Scientist: The target is holo-[acyl-carrier-protein] synthase: MAKKIRIGIDLVNIPRFEKSLTVGNFINKIFHSEEIAYCESKRKNGNASFAARFAAKEAFSKALGTGLYSQGVGPKDIWIINAVNGRPVLHLSDKMKEILKEQNIKDYDVSLSHHEDYAIANVVLYS

The starting binder is a nanobody, numbered sequentially along its chain: QVQLQESGGGLVQPGGSLRLSCAASGFTSSDYNMSWVRQAPGEGREWVSYIMPAVDRTYYADSVKGRFTIARDNVKNTLYLLMDSLKSDDTAVYYCARESPESDEVFVLEAIDVWGQGTQVTVSS

Co-folded model of the target and the binder:
């Protein structure tokens, strides 16, 4: 059985991203309610947590390689919640899961990091 | 009064190029998700391209990726769609659109609260 790996990465400048957090209804348009609750609960680095999650959604889209958002899904269909051990875990809506099934994607994973002015996310899709 | 006005449409041969412009008035377009949407004769409206506020991330339908470029000039409060390598399938009325600030959704036509009047693009030999 041939295994296929798709990789996506996205880098976000945190100060520039922070300006978006004050514009329109950006937070509610982009982030799942569980992500908002987590990021707003942070005493510090809340904006870095938002930026990393934005990067993860973008990295997921890049890994998938198709016009993801033109298929009736949006950024809130992909969200990241930390497990009790602090590890970020990707969650997907039912619509997003169906898209992955159509493309024979069997599994996925994510990694997040931030340092100084940048947040980064890497998403891997396995088929 | 909030308005969007498209211009720059016309008749072009296959392989040709056009630049569409969308002048926004009554609001600051860089504060909103803005998009281009097209409607071919007898068809529904189809999302073409999208630009997010502040982060200036851009998104494209698969049918136009690599050929079309969305851009925004914040000084002129104007949105552009640069169309290269045009095909007959690109023939449509092209609309500039603003997403509602009240909606919690993106990338859906139902979230749009302001439409321009449209500009016709015809690709024909």
């Amino acid at each position: 059985m041939a295994k296929k790996i798709r990789i996506g990465i996205d880098l976000v400048n945190i100060p520039r991203f922070e300006k978006s957090l004050t514009v329109g209804n950006f937070i509610n348009k982009i982030f799942h309610s569980e992500e908002i609750a987590y990021c707003e609960s942070k005493r510090k680095n809340g904006n870095a947590s938002f930026a990393a999650r934005f990067a993860a959604k973008e990295a997921f889209s890049k890994a998938l390689g198709t016009g993801l958002y033109s298929q009736g899904v949006g950024p809130k269909d992909i969200w990241i919640i930390n497990a009790v051990n602090g590890r970020p875990v990707l969650h997907l809506s039912d619509k997003m899961k169906e898209i992955l099934k159509e493309q024979n994607i069997k599994d996925y994973d994510v990694s997040l990091s931030h340092h100084e002015d940048y947040a980064i996310a890497n998403v891997v899709l396995y088929s | 009064q909030v308005q969007l006005q498209e211009s720059g449409g016309g008749l072009v041969q296959p392989g040709g190029s056009l630049r569409l412009s969308c002048a926004a008035s009554g609001f600051t377009s860089s504060d909103y998700n803005m998009s281009w949407v097209r409607q071919a004769p007898g068809e529904g409206r189809e999302w073409v391209s999208y630009i997010m506020p502040a982060v200036d991330r851009t998104y494209y339908a698969d049918s136009v990726k690599g050929r079309f470029t969305i851009a925004r000039d914040n000084v002129k409060n104007t949105l552009y769609l640069l169309m290269d390598s045009l095909k007959s399938d690109d023939t449509a009325v092209y609309y500039c659109a603003r997403e509602s600030p009240e909606s919690d959704e993106v990338f859906v036509l139902e979230a749009i609260d302001v439409w321009g009047q449209g500009t016709q693009v015809t690709v024909s030999s």

Colleague: All structures and binding outcomes here are computed predictions, not assay results.

Scientist: Good or bad for binding: Arg57→Ser + Phe107→Leu in the binder?

Colleague: Very bad, by prediction. In the starting design, our template, Arg57 in CDR2 forms salt bridges with target Asp10 and Glu58, hydrogen-bonds to the Leu11 backbone and lies against Phe54. Phe107 in CDR3 rests on target Tyr69 and Pro75. The candidate has no reliable docked position. Serine lacks arginine's reach and charge, a plausible cause, but neither change is isolated.

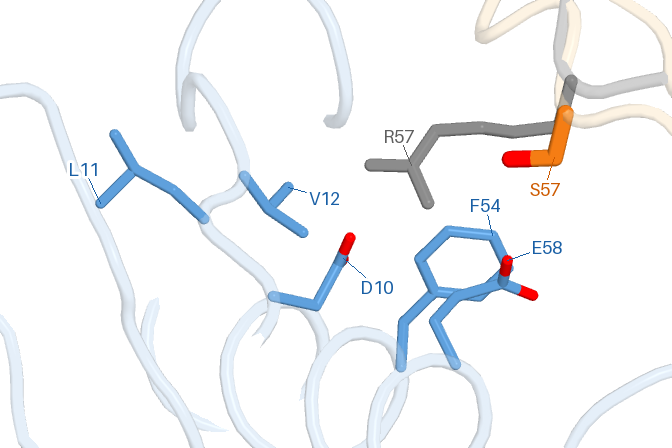
Arg57→Ser, old side chain gray and new orange, with target Asp10, Leu11, Phe54 and Glu58 in blue. In every panel, a dashed line is a polar contact in that particular model; the text counts only contacts that most of the models share.

Scientist: How does Asn33→Tyr + Phe107→Met compare with the template in affinity?

Colleague: Its predicted affinity falls far short, and no convincing complex emerges. Asn33 in CDR1 only grazes target Lys29. A bulky tyrosine might crowd that spot, or methionine might replace the Phe107 ring poorly.

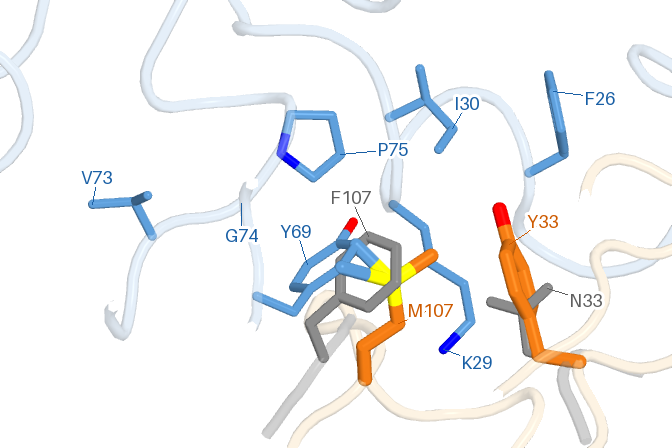
Asn33→Tyr + Phe107→Met, with target Lys29, Tyr69 and Pro75.

Scientist: In the model, does Glu99→Gln tighten or loosen the complex?

Colleague: It loosens it greatly, leaving the binder's placement uncertain. Glu99 in CDR3 forms a salt bridge with target Lys29. Glutamine is similar in size but neutral, so the negative charge probably matters.

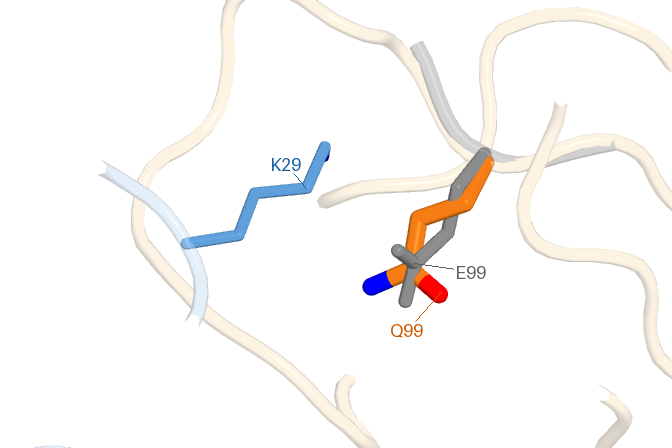
Glu99→Gln laid onto the template's pose, with target Lys29.

Scientist: Does Phe107→Met alone weaken or strengthen the association?

Colleague: Neither, in the prediction, so the template stays. Methionine keeps the contact with target Tyr69 but not Pro75, and contacts elsewhere with target Ile30 and Gly67 drop away. A flexible hydrophobic chain apparently suffices, which points to Asn33→Tyr as the likely problem in the earlier pair.

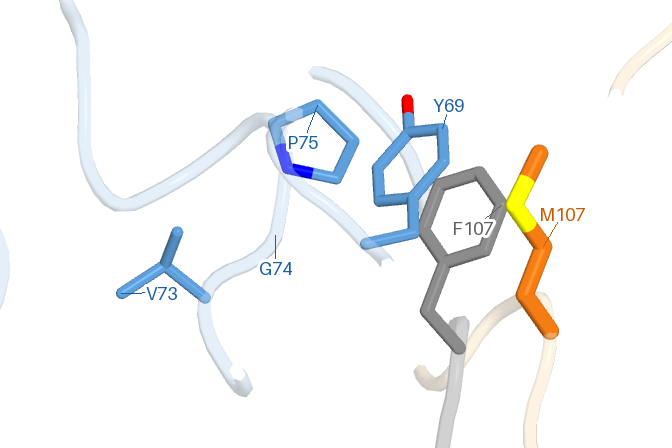
Phe107→Met, with target Tyr69 and Pro75.

Scientist: Does Asn33→Asp + Phe107→Pro improve recognition of the target?

Colleague: No, predicted recognition worsens sharply, without a dependable binding mode. Aspartate adds charge near target Lys29, while proline removes the aromatic ring beside target Tyr69 and constrains the CDR3 backbone. Either could be responsible.

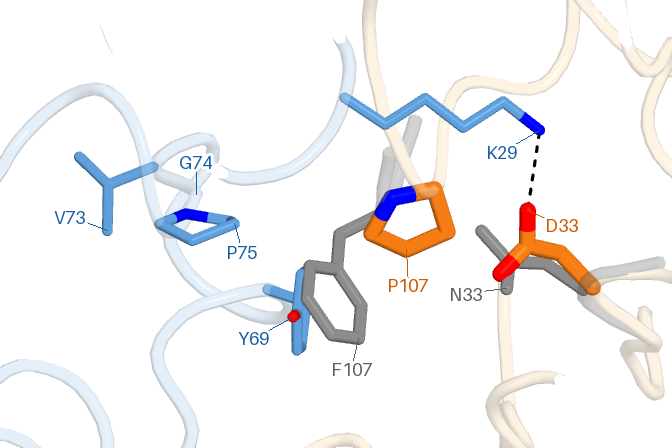
Asn33→Asp + Phe107→Pro, with target Lys29, Tyr69 and Pro75.

Scientist: Good or bad for binding: Ala54→Asn + Tyr59→Lys?

Colleague: Very bad in the model, which cannot place this candidate with confidence. In the template's CDR2, Ala54 touches target Ser20, while Tyr59 hydrogen-bonds to target Glu58 and leans against it and Tyr69. Lysine could in principle pair with glutamate, but it gives up the ring, and asparagine makes a nonpolar contact polar. Their effects cannot be separated.

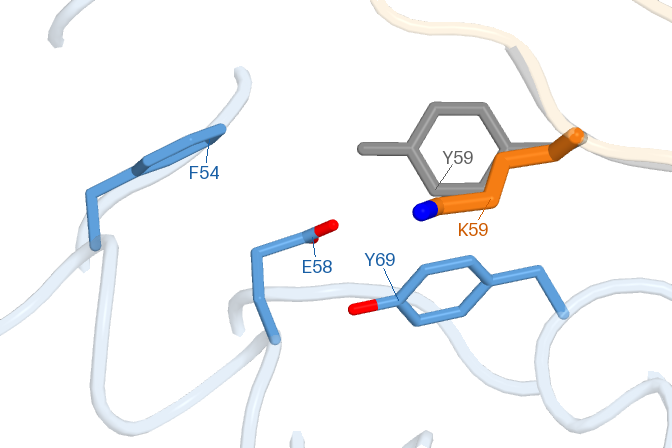
Tyr59→Lys laid onto the template's pose, with target Phe54, Glu58 and Tyr69.

Scientist: How does the affinity of Tyr59→Trp compare with the template's?

Colleague: It is predicted to fall far short, with no trustworthy docking. Being aromatic seems insufficient here. Tryptophan lacks tyrosine's hydroxyl for bonding to target Glu58, and its larger ring system may not fit beside target Tyr69.

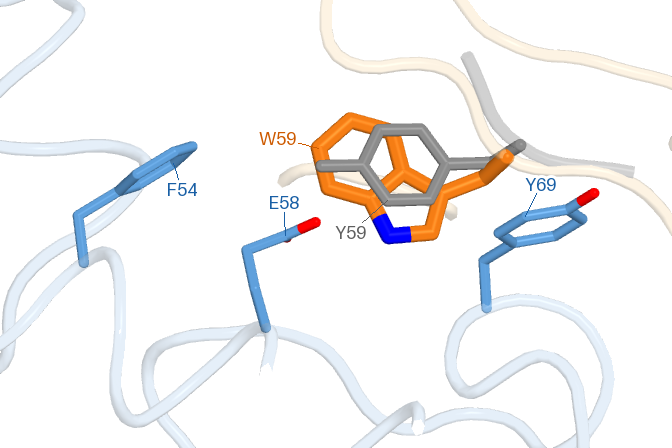
Tyr59→Trp, with target Phe54, Glu58 and Tyr69.

Scientist: Does Arg57→Gly + Ser103→Asn tighten or loosen the modelled complex?

Colleague: It loosens it severely, and no clear arrangement remains. Glycine cannot supply arginine's salt bridges, and asparagine might disturb the backbone hydrogen bonds linking Ser103 in CDR3 to target Asn25 and Lys29. Both candidates lacking Arg57 fare very poorly, suggesting that the acidic patch needs it, though each carries a second change.

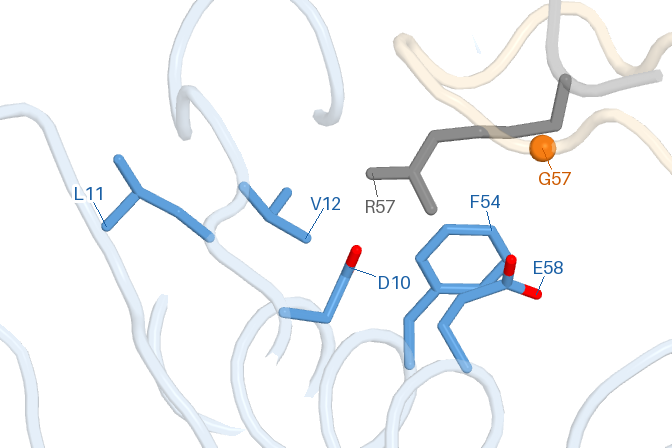
Arg57→Gly, with target Asp10, Leu11, Phe54 and Glu58.

Scientist: Does Ala54→Val weaken or strengthen the association?

Colleague: It strengthens the predicted association, and this candidate becomes the template. Where alanine touches only target Ser20, valine also reaches Lys19 and gains a backbone hydrogen bond to Arg16. Neighboring binder Pro53 adds one to target Ser20. The extra nonpolar bulk seems to seat CDR2 better against this helix.

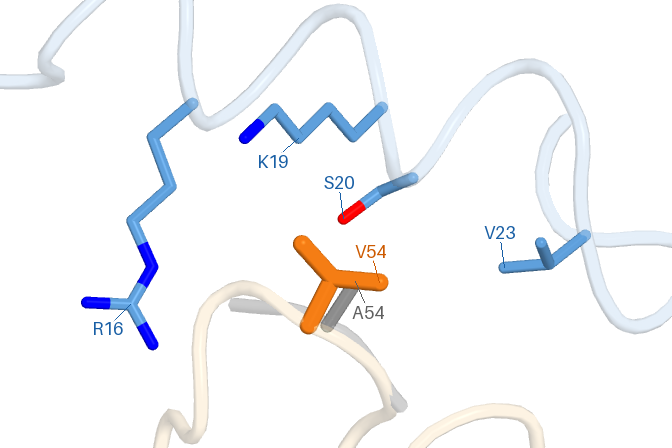
Ala54→Val, with target Arg16, Lys19 and Ser20.

Scientist: Does Val55→Ile improve recognition?

Colleague: Yes, computed recognition improves, and Ile55 joins Val54 in the template. It keeps valine's contact with target Phe17 and adds a backbone hydrogen bond to Ser20. Binder Asp31, Met52 and Pro101 gain contacts with target Val23, Phe26 and Gly24, respectively. A slightly longer hydrophobic chain may fit this aromatic neighborhood better, letting nearby loops settle.

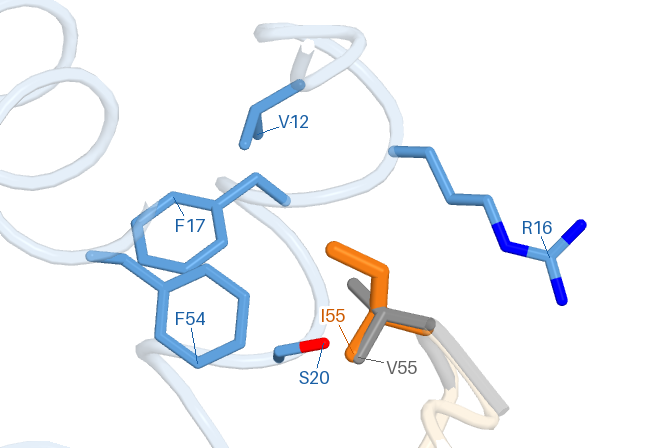
Val55→Ile, with target Arg16, Phe17, Ser20 and Phe54.

Scientist: Good or bad for binding: Pro101→Tyr?

Colleague: Very bad, the prediction says. Either residue at this CDR3 position touches target Gly24. Binder Val54 and Ile55 gain some packing, but Ile55 loses its hydrogen bond to target Ser20, and Asp31 parts from target Val23. These shifts hardly explain so large a drop. Perhaps proline's rigidity holds the loop in shape.

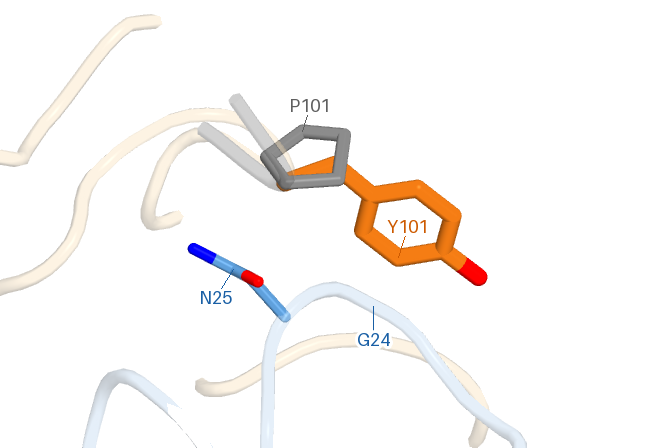
Pro101→Tyr, with target Gly24 and Asn25.

Scientist: How does Asn33→Asp + Glu99→Asp compare with the template in affinity?

Colleague: It is a close match in predicted affinity and is not carried forward. The shorter Asp99 scarcely reaches target Lys29, but Asp33 takes over the salt bridge, amid gains and losses elsewhere. That lysine appears to want an acidic partner, which either loop can offer. Asp33 being tolerated here also makes proline the likelier culprit in Asn33→Asp + Phe107→Pro.

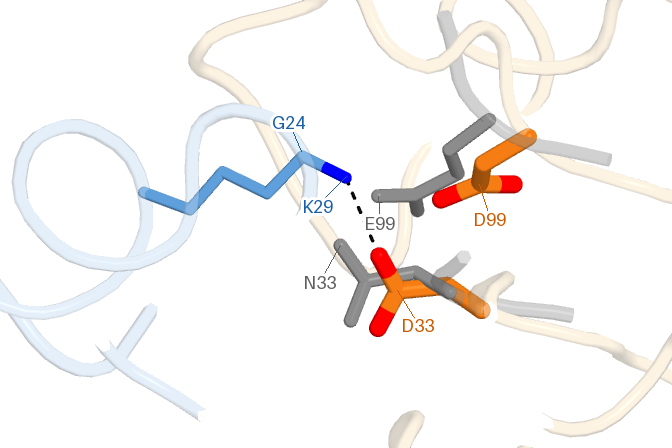
Asn33→Asp + Glu99→Asp, with target Gly24 and Lys29.

Scientist: Does Ser100→Asp tighten or loosen the complex?

Colleague: It loosens the modelled complex. This CDR3 position keeps its backbone hydrogen bond to target Lys29, but the new charge forms no salt bridge. Contacts elsewhere with target Ser20, Val23 and Phe26 are lost while others appear, so the cause is unclear. An unpaired carboxylate near binder Glu99 may be costly.

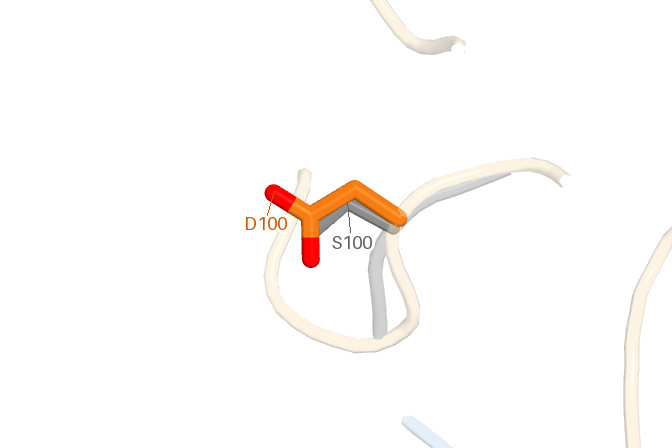
Ser100→Asp, with no target residue close enough to be drawn.

Scientist: Does Ser30→Asp + Ser103→Ala weaken or strengthen the association?

Colleague: It is expected to weaken it. Position 30 in CDR1 has no lasting target contact either way. Ala103 only brushes target Asn25 and Lys29, losing serine's backbone hydrogen bonds, and some packing against target Val23, Gly24 and Phe26 goes too. Serine may support the loop shape those bonds require, although Asp30 could contribute to the decline.

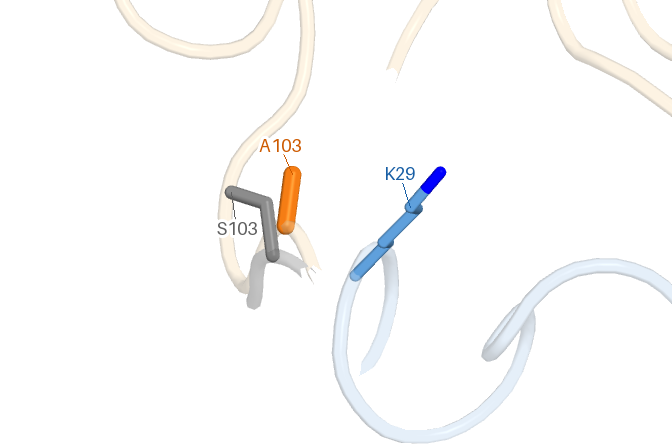
Ser103→Ala, with target Lys29.

Scientist: Does Tyr59→His + Asp104→Thr improve recognition?

Colleague: Yes, predicted recognition improves, and both changes enter the template. His59 keeps the hydrogen bond to target Glu58 and the contact with Tyr69, suggesting that a compact polar ring fits. In CDR3, Thr104 trades aspartate's hydrogen bond to target Asn25 for packing against Asn28, retaining the backbone bond to Lys76. Binder Ile55 gains contacts with target Arg16 and Phe54, while Arg57 now touches target Glu58 without a salt bridge. Neither change can take the credit alone.

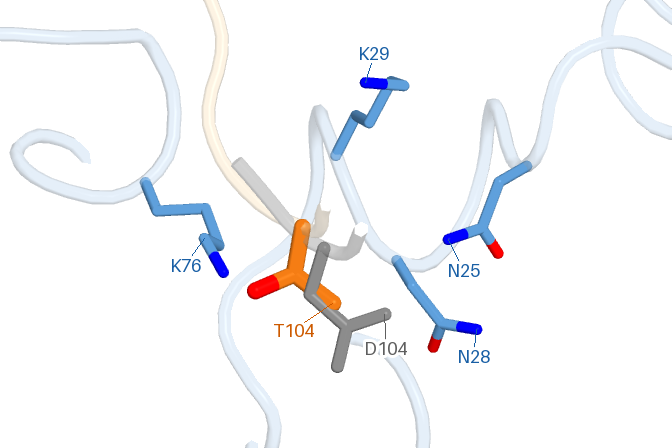
Asp104→Thr, with target Asn25, Asn28, Lys29 and Lys76.

Scientist: Which design is best overall?

Colleague: The one carrying Ala54→Val + Val55→Ile + Tyr59→His + Asp104→Thr, predicted to bind far better than the start, with a confidently modelled interface: QVQLQESGGGLVQPGGSLRLSCAASGFTSSDYNMSWVRQAPGEGREWVSYIMPVIDRTHYADSVKGRFTIARDNVKNTLYLLMDSLKSDDTAVYYCARESPESTEVFVLEAIDVWGQGTQVTVSS

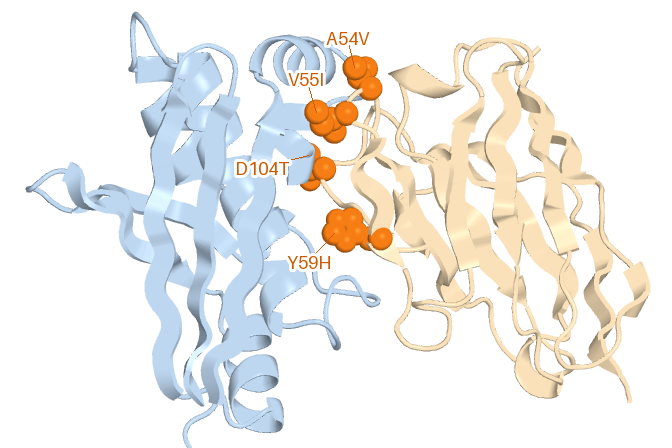
The final complex, target pale blue and binder pale orange, with side chains that differ from the start as orange spheres.

Scientist: What does this target want from a binder?

Colleague: The predictions favor an interface carried by CDR2 and CDR3. In CDR2, they favor branched hydrophobic residues at 54 and 55 against the target helix around Phe17 and Ser20, arginine at 57 reaching target Asp10, and a modest hydrogen-bonding ring at 59, histidine or tyrosine, facing target Glu58.

In CDR3, they favor an acid paired with target Lys29, supplied by Glu99 or alternatively by Asp33 in CDR1, with Ser100, Pro101 and Ser103 kept for their backbone bonds and probably loop shape. Threonine suits 104, at least alongside His59, and phenylalanine or methionine at 107 covers target Tyr69.

They disfavor neutralizing 99, tryptophan at 59, aspartate at 100 and tyrosine at 101. Less certainly, because the evidence comes from paired changes, they also disfavor shortening Arg57, replacing Ser103, tyrosine at 33 and proline at 107.